Q: What are the starting sequences, and how does the binder sit?

A: The target is a polyhydroxyalkanoic acid system protein from Betaproteobacteria, possibly just one domain: MSEIRVCREHGVTLKRARKGAERIAEELGEEFGLDHEWDGNTLRFQRMGVTGHIEVGKKEVEIYVKLGFLLIALRPRIEHEINKFFDENFGPAG

The binder is a nanobody, numbered sequentially along its chain: QVQLVESGGGLVQAGGSLRLSCAASGSILSKYDTGWYRQAPGKQRELVAAILYNGMTYYADSVKGRFTLSRDNAKNTVYLQMNSLKPEDTAVYYCNVDDGGDYWGQGTQVTVSS

Predicted starting complex, target first:
């Protein structure tokens, strides 16, 4: 599987959810060397070997990540980090 | 055309050390992620260690604490320092650069005797 998709209900305001998504993107950027930018309520990120976005809705936050050759081998680690960052910013999946 | 040359393999007793080198031409390693893989006979090729273009490193659990990956940008070379070697580390070691293509070196044999 070259794709990771995680979706969580956030239970906060849109403004707070956007701040949480920004923190997640910053943490992923530190770990994996990603830059990010907002497009409305979608936070987009990419570099060689990774593309993706975080979609911030009124009730849910969803991340989608597509991985290239080397990072596919690290998928379990990356998926674990993504879930950890979501737990830290939005609480554990219920 | 990217070319990768692995070197530094050999026969070593358990507990010993080796340093593998991956020298590249036709690609700048500091712009891309680089990984060291290994393949033992009858097994699938597995990622051992990776260095991302931003300098972050990752290691398989089986080698963490024993192997150290580094990059010399001036020489366009990635190194894998392997310490406290075990017989189960015996494999052909390959480097790979993820620049959108699928480039592998020819590999270097590491044999660890008990």

All structures and binding outcomes here are computed, not measured. In the binder's CDR1, Asp33 forms a salt bridge with target Arg47. CDR2 lies against target residues Glu31 to Gly33 and reaches helical Leu74 and Arg77. CDR3 meets target Leu70, while framework Leu47 rests on target Ala73 and Leu74. This design is the first running best.

Q: Binder Tyr53 touches target Gly33 and Arg47, while Tyr58 hydrogen-bonds to target Glu31 and contacts Phe32, Leu74 and Arg77. Is a variant with Tyr53 to Pro and Tyr58 to Asp predicted to bind about as well as the running best?

A: No, worse, with no reliable placement on the target. Proline may distort the loop, and aspartate would put a charge near Glu31.

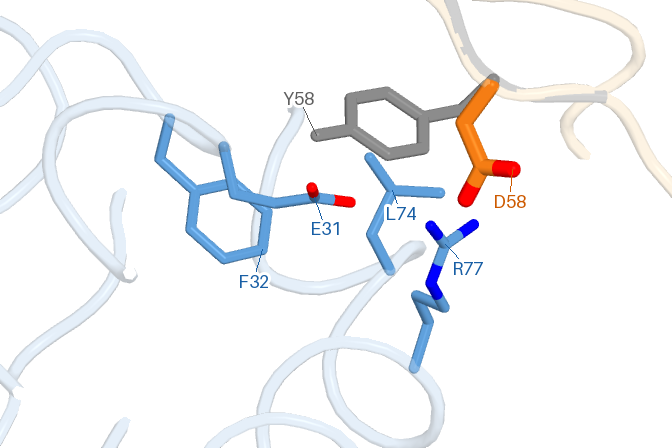
Tyr58 to Asp, overlaid on the earlier pose near target Glu31, Phe32, Leu74 and Arg77, with the old side chain gray, the new orange and target residues blue. In every panel, a dashed line is a polar contact in that particular model; some don't hold up in repeat predictions, and the text doesn't count them.

Q: Binder Leu52 rests on target Phe32, and Asp98 hydrogen-bonds to target Leu70's backbone. With Leu52 to Trp and Asp98 to Phe, is the prediction stronger, weaker or unchanged?

A: Weaker, and the pose is uncertain. Either large ring might crowd the interface.

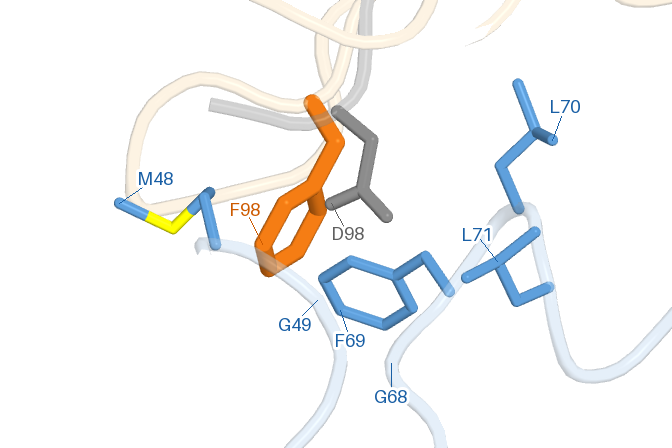
Asp98 to Phe, overlaid on the earlier pose near target Phe69, Leu70 and Leu71.

Q: Is Leu52 to Asp alone, at that contact with target Phe32, expected to help or hurt?

A: It hurts, leaving no convincing complex. A carboxylate is probably a poor substitute for leucine against a nonpolar ring.

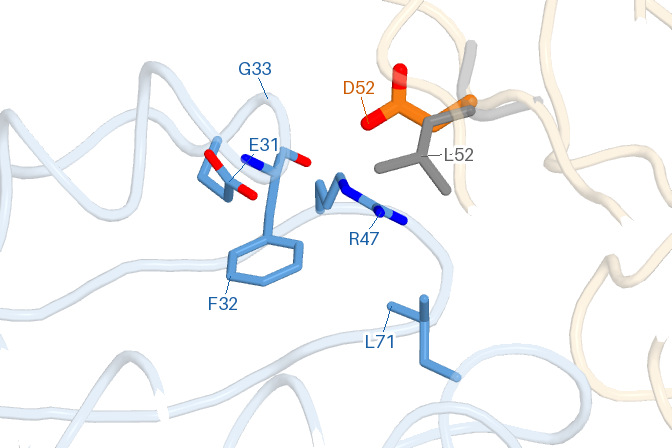
Leu52 to Asp, overlaid on the earlier pose near target Glu31 and Phe32.

Q: Binder Tyr32 contacts target Met48, Asp33 pairs with Arg47, Tyr53 meets Gly33 and Arg47, and Asp102 grazes Phe69. Tyr32 to His, Asp33 to Asn, Tyr53 to Trp and Asp102 to Ser leave predicted binding about equal: true or false?

A: False; it is worse, with no dependable pose. Losing the salt bridge is one plausible cause among several.

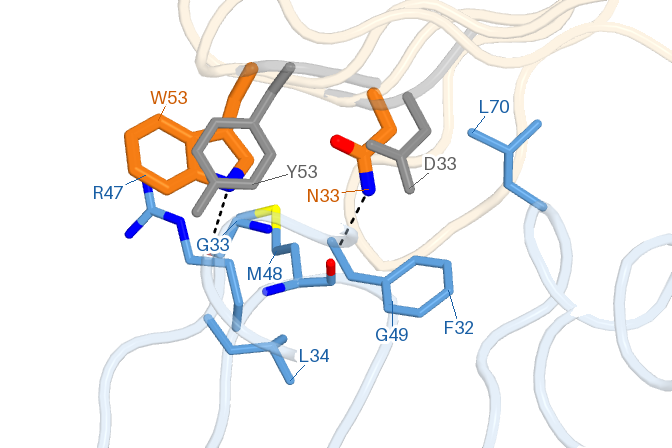
Tyr53 to Trp and Asp33 to Asn near target Gly33, Arg47 and Leu70.

Q: Binder Tyr53 hydrogen-bonds to target Gly33's backbone and leans on Arg47. How would you classify Tyr53 to Gln: stronger, weaker or no change?

A: Much stronger in the prediction, so it becomes the running best. Gln53 keeps the Arg47 contact but lets go of Gly33. Binder Asn54 gains a hydrogen bond to target Glu30's backbone, and binder Asp98 reaches target Gly68. A flexible polar side chain may let the loops settle better.

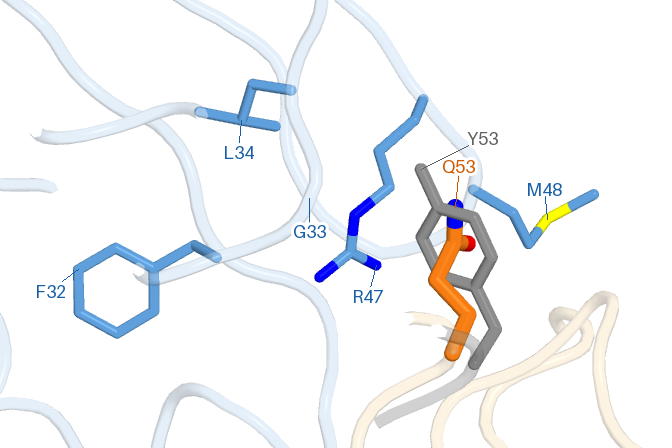
Tyr53 to Gln near target Gly33 and Arg47.

Q: Binder Asp33 pairs with target Arg47 and touches Leu70, while Asp99 brushes Met48. Are Asp33 to Val and Asp99 to Leu an improvement or a liability?

A: A large predicted liability, without a trustworthy pose. Valine cannot balance Arg47's charge, though Leu99 may share the blame.

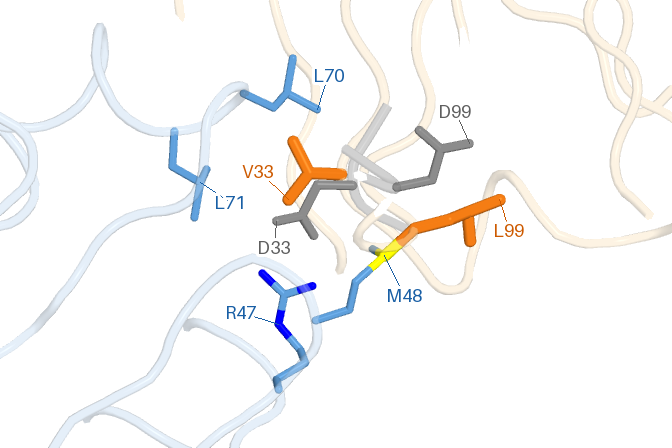
Asp33 to Val and Asp99 to Leu near target Arg47, Met48 and Leu70.

Q: Binder Tyr32 lies on target Met48, and Asn54 bonds to Glu30's backbone beside Gly33. Would Tyr32 to Thr with Asn54 to Lys match the running best?

A: No, predicted binding is far worse. Thr32 hardly reaches Met48, and Lys54 touches Glu30, Glu31 and Gly33 without the hydrogen bond. Binder Asp99 gains Met48, but contacts with target Leu74, Arg47 and Phe69 are lost elsewhere, suggesting a wider shift.

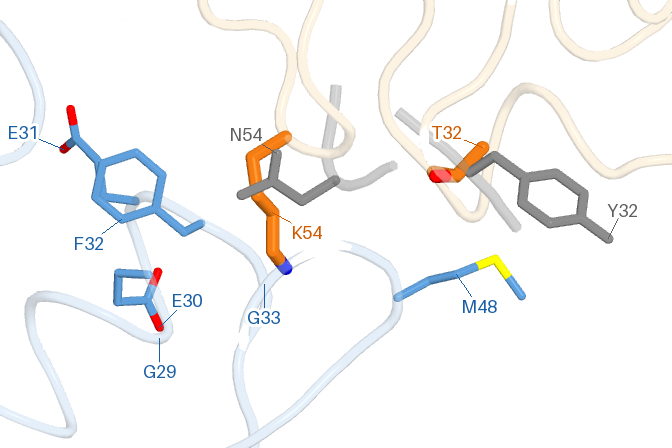
Asn54 to Lys and Tyr32 to Thr near target Glu30, Glu31 and Met48.

Q: Binder Gly35 skims target Leu70, and Tyr58 now rests on Leu74 and Arg77. Do Gly35 to Ser and Tyr58 to Trp make a stronger, weaker or similar binder?

A: A much weaker one is predicted, with no clear placement. Both add bulk where room may be scarce.

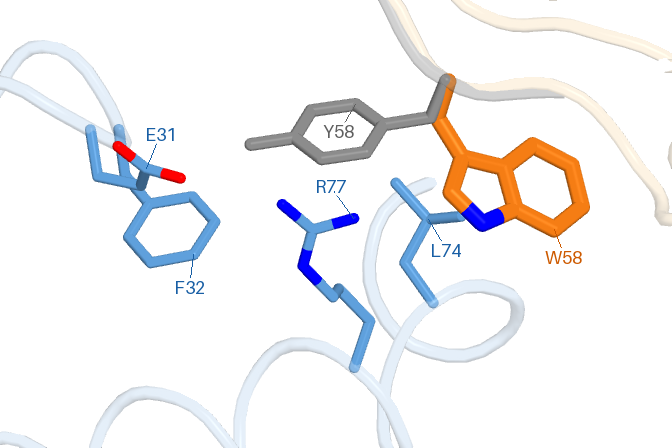
Tyr58 to Trp, overlaid on the earlier pose near target Leu74 and Arg77.

Q: Binder Gln53 contacts target Arg47, and Met56 grazes Glu30 and Glu31. Do Gln53 to Phe and Met56 to Arg help or hurt?

A: Neither, by prediction, so they are not kept. Phe53 covers Gly33 and Arg47, while Arg56 forms a salt bridge with Glu31 and bonds to Glu30's backbone. However, binder Asp98 loses contacts at target Gly68 and Phe69, and binder Lys64 nears the like-charged target Arg77. Gains and losses may cancel.

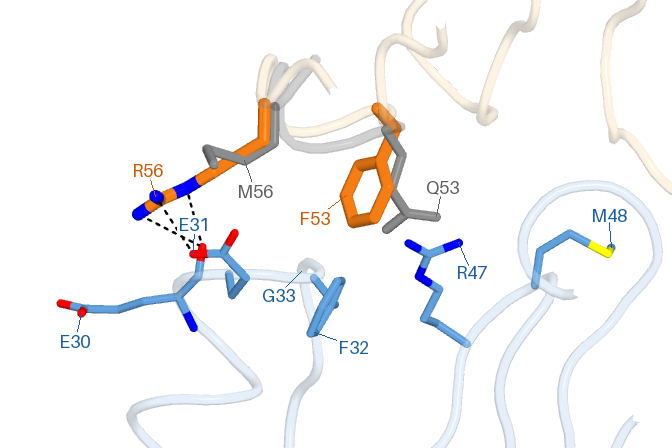
Gln53 to Phe and Met56 to Arg near target Glu30, Glu31 and Arg47.

Q: Binder Asn96 touches target Phe69, while Asp102 has no lasting contact. Asn96 to Met with Asp102 to Asn binds about like the running best: true or false?

A: False; it is predicted to bind far better and becomes the running best. Met96 spans target Phe69 and Leu70, and Asn102 also meets Phe69. Binder Gln53 gains a bond to target Gly33's backbone, though binder Asp98 loses Gly68 and Phe69. More nonpolar surface and less charge probably suit this greasy patch.

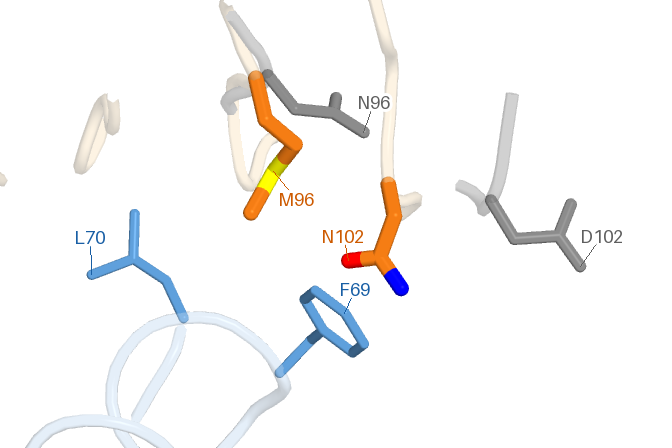
Asn96 to Met and Asp102 to Asn near target Phe69 and Leu70.

Q: Binder Asn54 bonds to target Glu30's backbone and touches Gly33. Where does Asn54 to His fall: stronger, weaker or unchanged?

A: Essentially unchanged in the prediction, and it is set aside. His54 keeps those contacts, bonds to Gly33's backbone and touches target Phe32. The extra contacts bring no evident benefit.

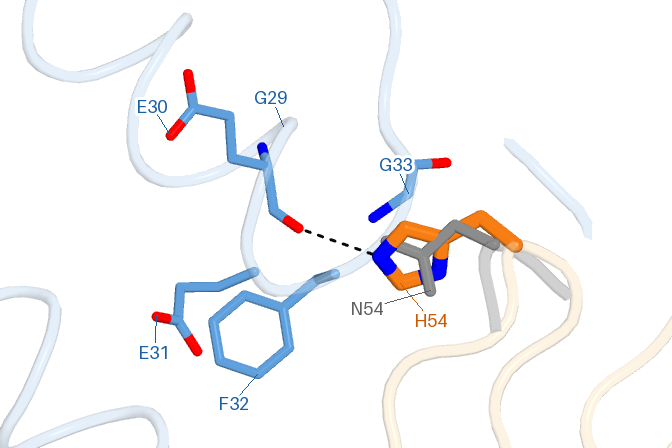
Asn54 to His near target Glu30, Phe32 and Gly33.

Q: Besides Asn54 at target Glu30, binder Met56 brushes Glu30 and Glu31, Tyr58 bonds to Glu31 and touches Phe32, Leu74 and Arg77, and Asp99 grazes Met48. Do Asn54 to His, Met56 to Arg, Tyr58 to Phe and Asp99 to Ala help or hurt?

A: They improve predicted binding, and all enter the running best. His54 bonds to the backbone of Glu30 and Glu31, and Arg56 forms salt bridges with target Glu31 and Glu81. Phe58 retains only Leu74 and Arg77, while Ala99 still just grazes Met48. Arginine may take over Glu31 from the tyrosine hydroxyl, but no single mutation can claim the gain.

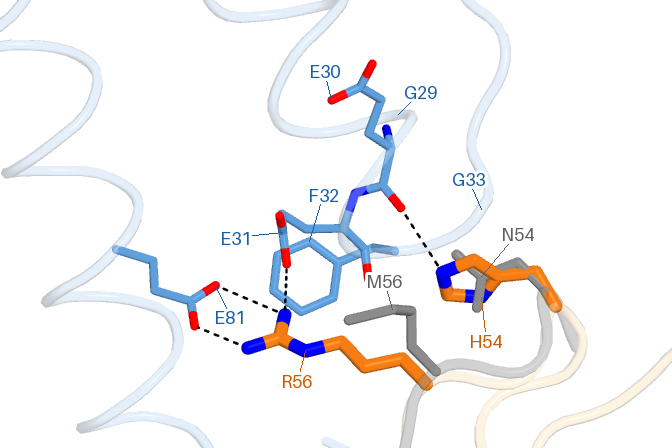
Asn54 to His and Met56 to Arg near target Glu30, Glu31 and Glu81.

Q: Binder Thr34 skims target Leu70, His54 and Arg56 hold the glutamates, and Met96 covers Phe69 and Leu70. Does predicted binding stay level with Thr34 to Phe, His54 to Lys, Arg56 to Asn and Met96 to Ile?

A: No, it falls sharply. Phe34 adds no real contact, Lys54 touches only Gly33, and Asn56 loses the salt bridges. Ile96 and binder Asp33 both lose Leu70. Weakening both patches together probably explains the drop.

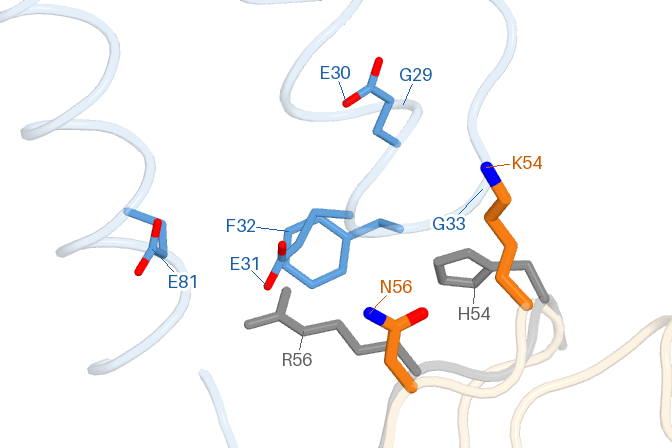
His54 to Lys and Arg56 to Asn near target Glu31, Gly33 and Glu81.

Q: Binder Thr34 and Gly35 brush target Leu70, Leu52 meets Phe32, and Phe58 covers Leu74 and Arg77. Is Thr34 to Ala, Gly35 to Glu, Leu52 to Phe and Phe58 to Val a stronger, weaker or equivalent combination?

A: Much weaker, as modelled, and its placement is unresolved. Glutamate beside Leu70 could be costly, as could shrinking position 58.

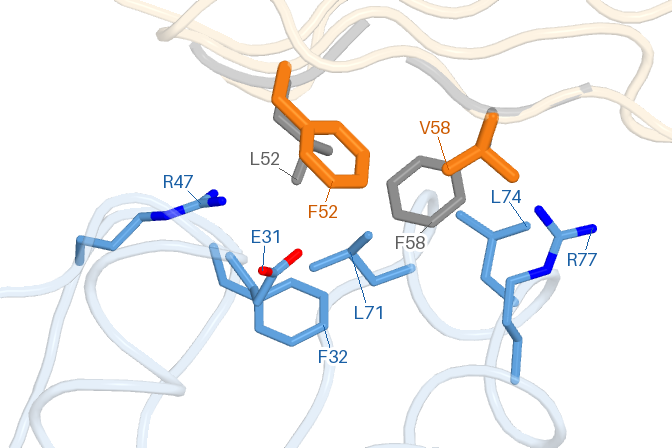
Leu52 to Phe and Phe58 to Val, overlaid on the earlier pose near target Phe32, Leu74 and Arg77.

Q: Binder Ile28 and Lys31 make no persistent target contact. Are Ile28 to Asp and Lys31 to Asn helpful or harmful?

A: Predicted to be neutral, and not retained. Both stay clear of the target, which likely explains the tolerance, although binder Arg56 moves near target Arg77.

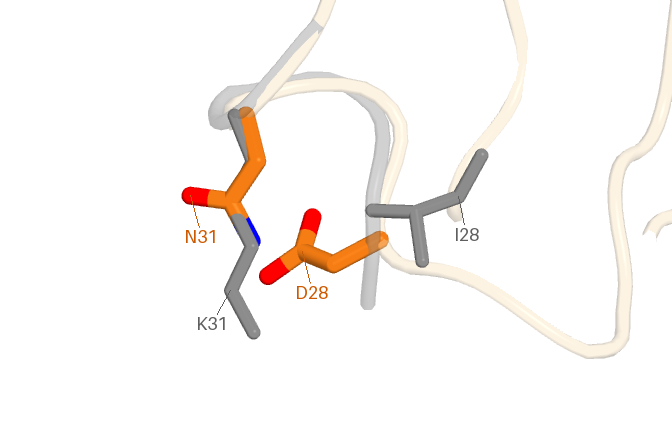
Ile28 to Asp and Lys31 to Asn, with no target residue close enough to draw.

Q: Binder Asp33 pairs with target Arg47, Thr34 grazes Leu70, Leu52 touches Phe32, and Tyr59's backbone bonds to Arg77. Asp33 to Asn, Thr34 to Ser, Leu52 to Phe and Tyr59 to Arg give about equal binding: true or false?

A: False; predicted binding is far worse, with no credible pose. Asparagine keeps aspartate's shape but not its charge, which may matter, though the other mutations cloud this.

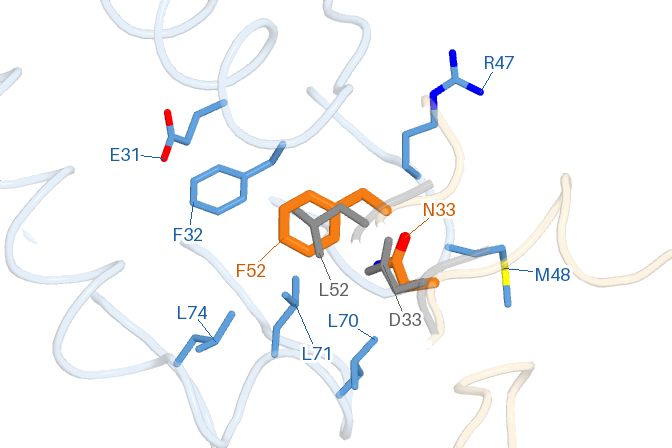
Leu52 to Phe and Asp33 to Asn near target Phe32 and Arg47.

Q: Binder Asn102 rests on target Phe69. Is Asn102 to Gly stronger, weaker or the same?

A: About the same in the prediction, so Asn102 stays. Gly102 scarcely meets Phe69, binder Tyr37 loses it, and binder Arg56 releases target Glu81. Binder positions 52, 54 and 58 gain contacts, perhaps compensating. The asparagine side chain looks dispensable, hinting that the earlier gain came from Met96 or from removing Asp102's charge.

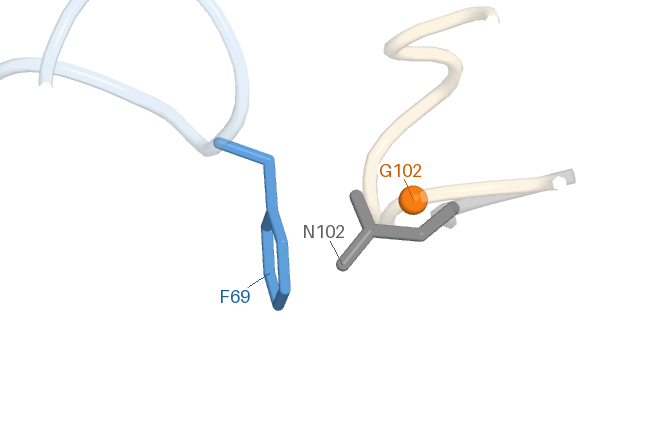
Asn102 to Gly near target Phe69.

Q: Binder Asp33 holds target Arg47, Leu52 and His54 touch Phe32, and Ala99 brushes Met48. Do Asp33 to Ile, Leu52 to Phe, His54 to Asn and Ala99 to Tyr help or hurt?

A: They hurt predicted binding badly, and no firm pose emerges. Asparagine was tolerated at 54 before, so suspicion falls on the lost salt bridge or the added rings.

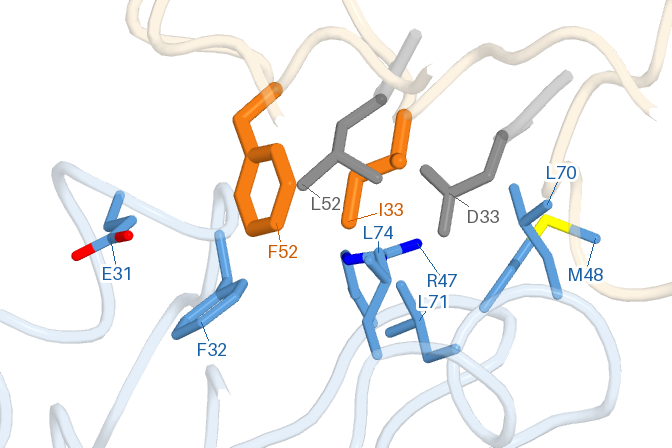
Asp33 to Ile and Leu52 to Phe near target Phe32, Arg47 and Leu70.

Q: Binder Gln53 bonds to target Gly33 and Arg47, His54 and Arg56 engage the glutamates, and Phe58 lies on Leu74 and Arg77. Would Gln53 to Trp, His54 to Leu, Arg56 to Ser and Phe58 to Gln roughly tie with the running best?

A: No, binding is predicted to be far worse, with the pose in doubt. The variant probably strips too much polar pairing and packing from CDR2 at once.

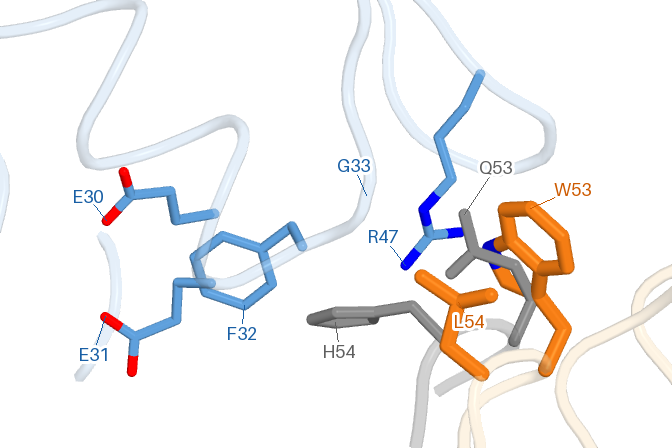
Gln53 to Trp and His54 to Leu near target Glu30, Gly33 and Arg47.

Q: Which design is best overall?

A: The one carrying Tyr53 to Gln, Asn54 to His, Met56 to Arg, Tyr58 to Phe, Asn96 to Met, Asp99 to Ala and Asp102 to Asn. It has a confidently modelled interface and is predicted to bind far better than the start: QVQLVESGGGLVQAGGSLRLSCAASGSILSKYDTGWYRQAPGKQRELVAAILQHGRTFYADSVKGRFTLSRDNAKNTVYLQMNSLKPEDTAVYYCMVDAGGNYWGQGTQVTVSS

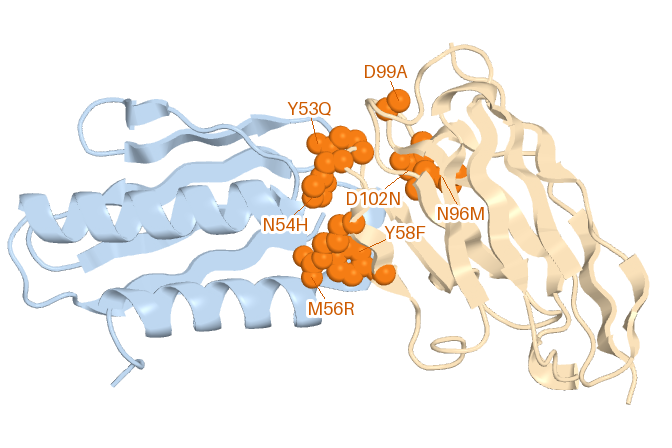
The final complex, with the target pale blue, the binder pale orange and the changed side chains as orange spheres.

Q: What does this target want from a binder?

A: The predictions favor nonpolar cover for target Phe69 and Leu70, supplied by binder Met96, with framework Tyr37 and Trp104 also on Phe69. They favor leucine at binder position 52 against target Phe32, and phenylalanine or tyrosine at 58 over target Leu74 and Arg77.

Around that packing, they favor polar partners on the binder: Asp33 and Gln53 for target Arg47, histidine or asparagine at 54 for the backbone near target Glu30, and, in the best combination, Arg56 for target Glu31 and Glu81. Binder positions 28 and 31 appear forgiving, and 102 accepts asparagine or glycine.

Avoid aspartate at binder position 52. Variants that replace Asp33 or Gly35, enlarge Leu52, or put lysine at 54 also all fare worse in the predictions, though always alongside other mutations, so those warnings are less certain.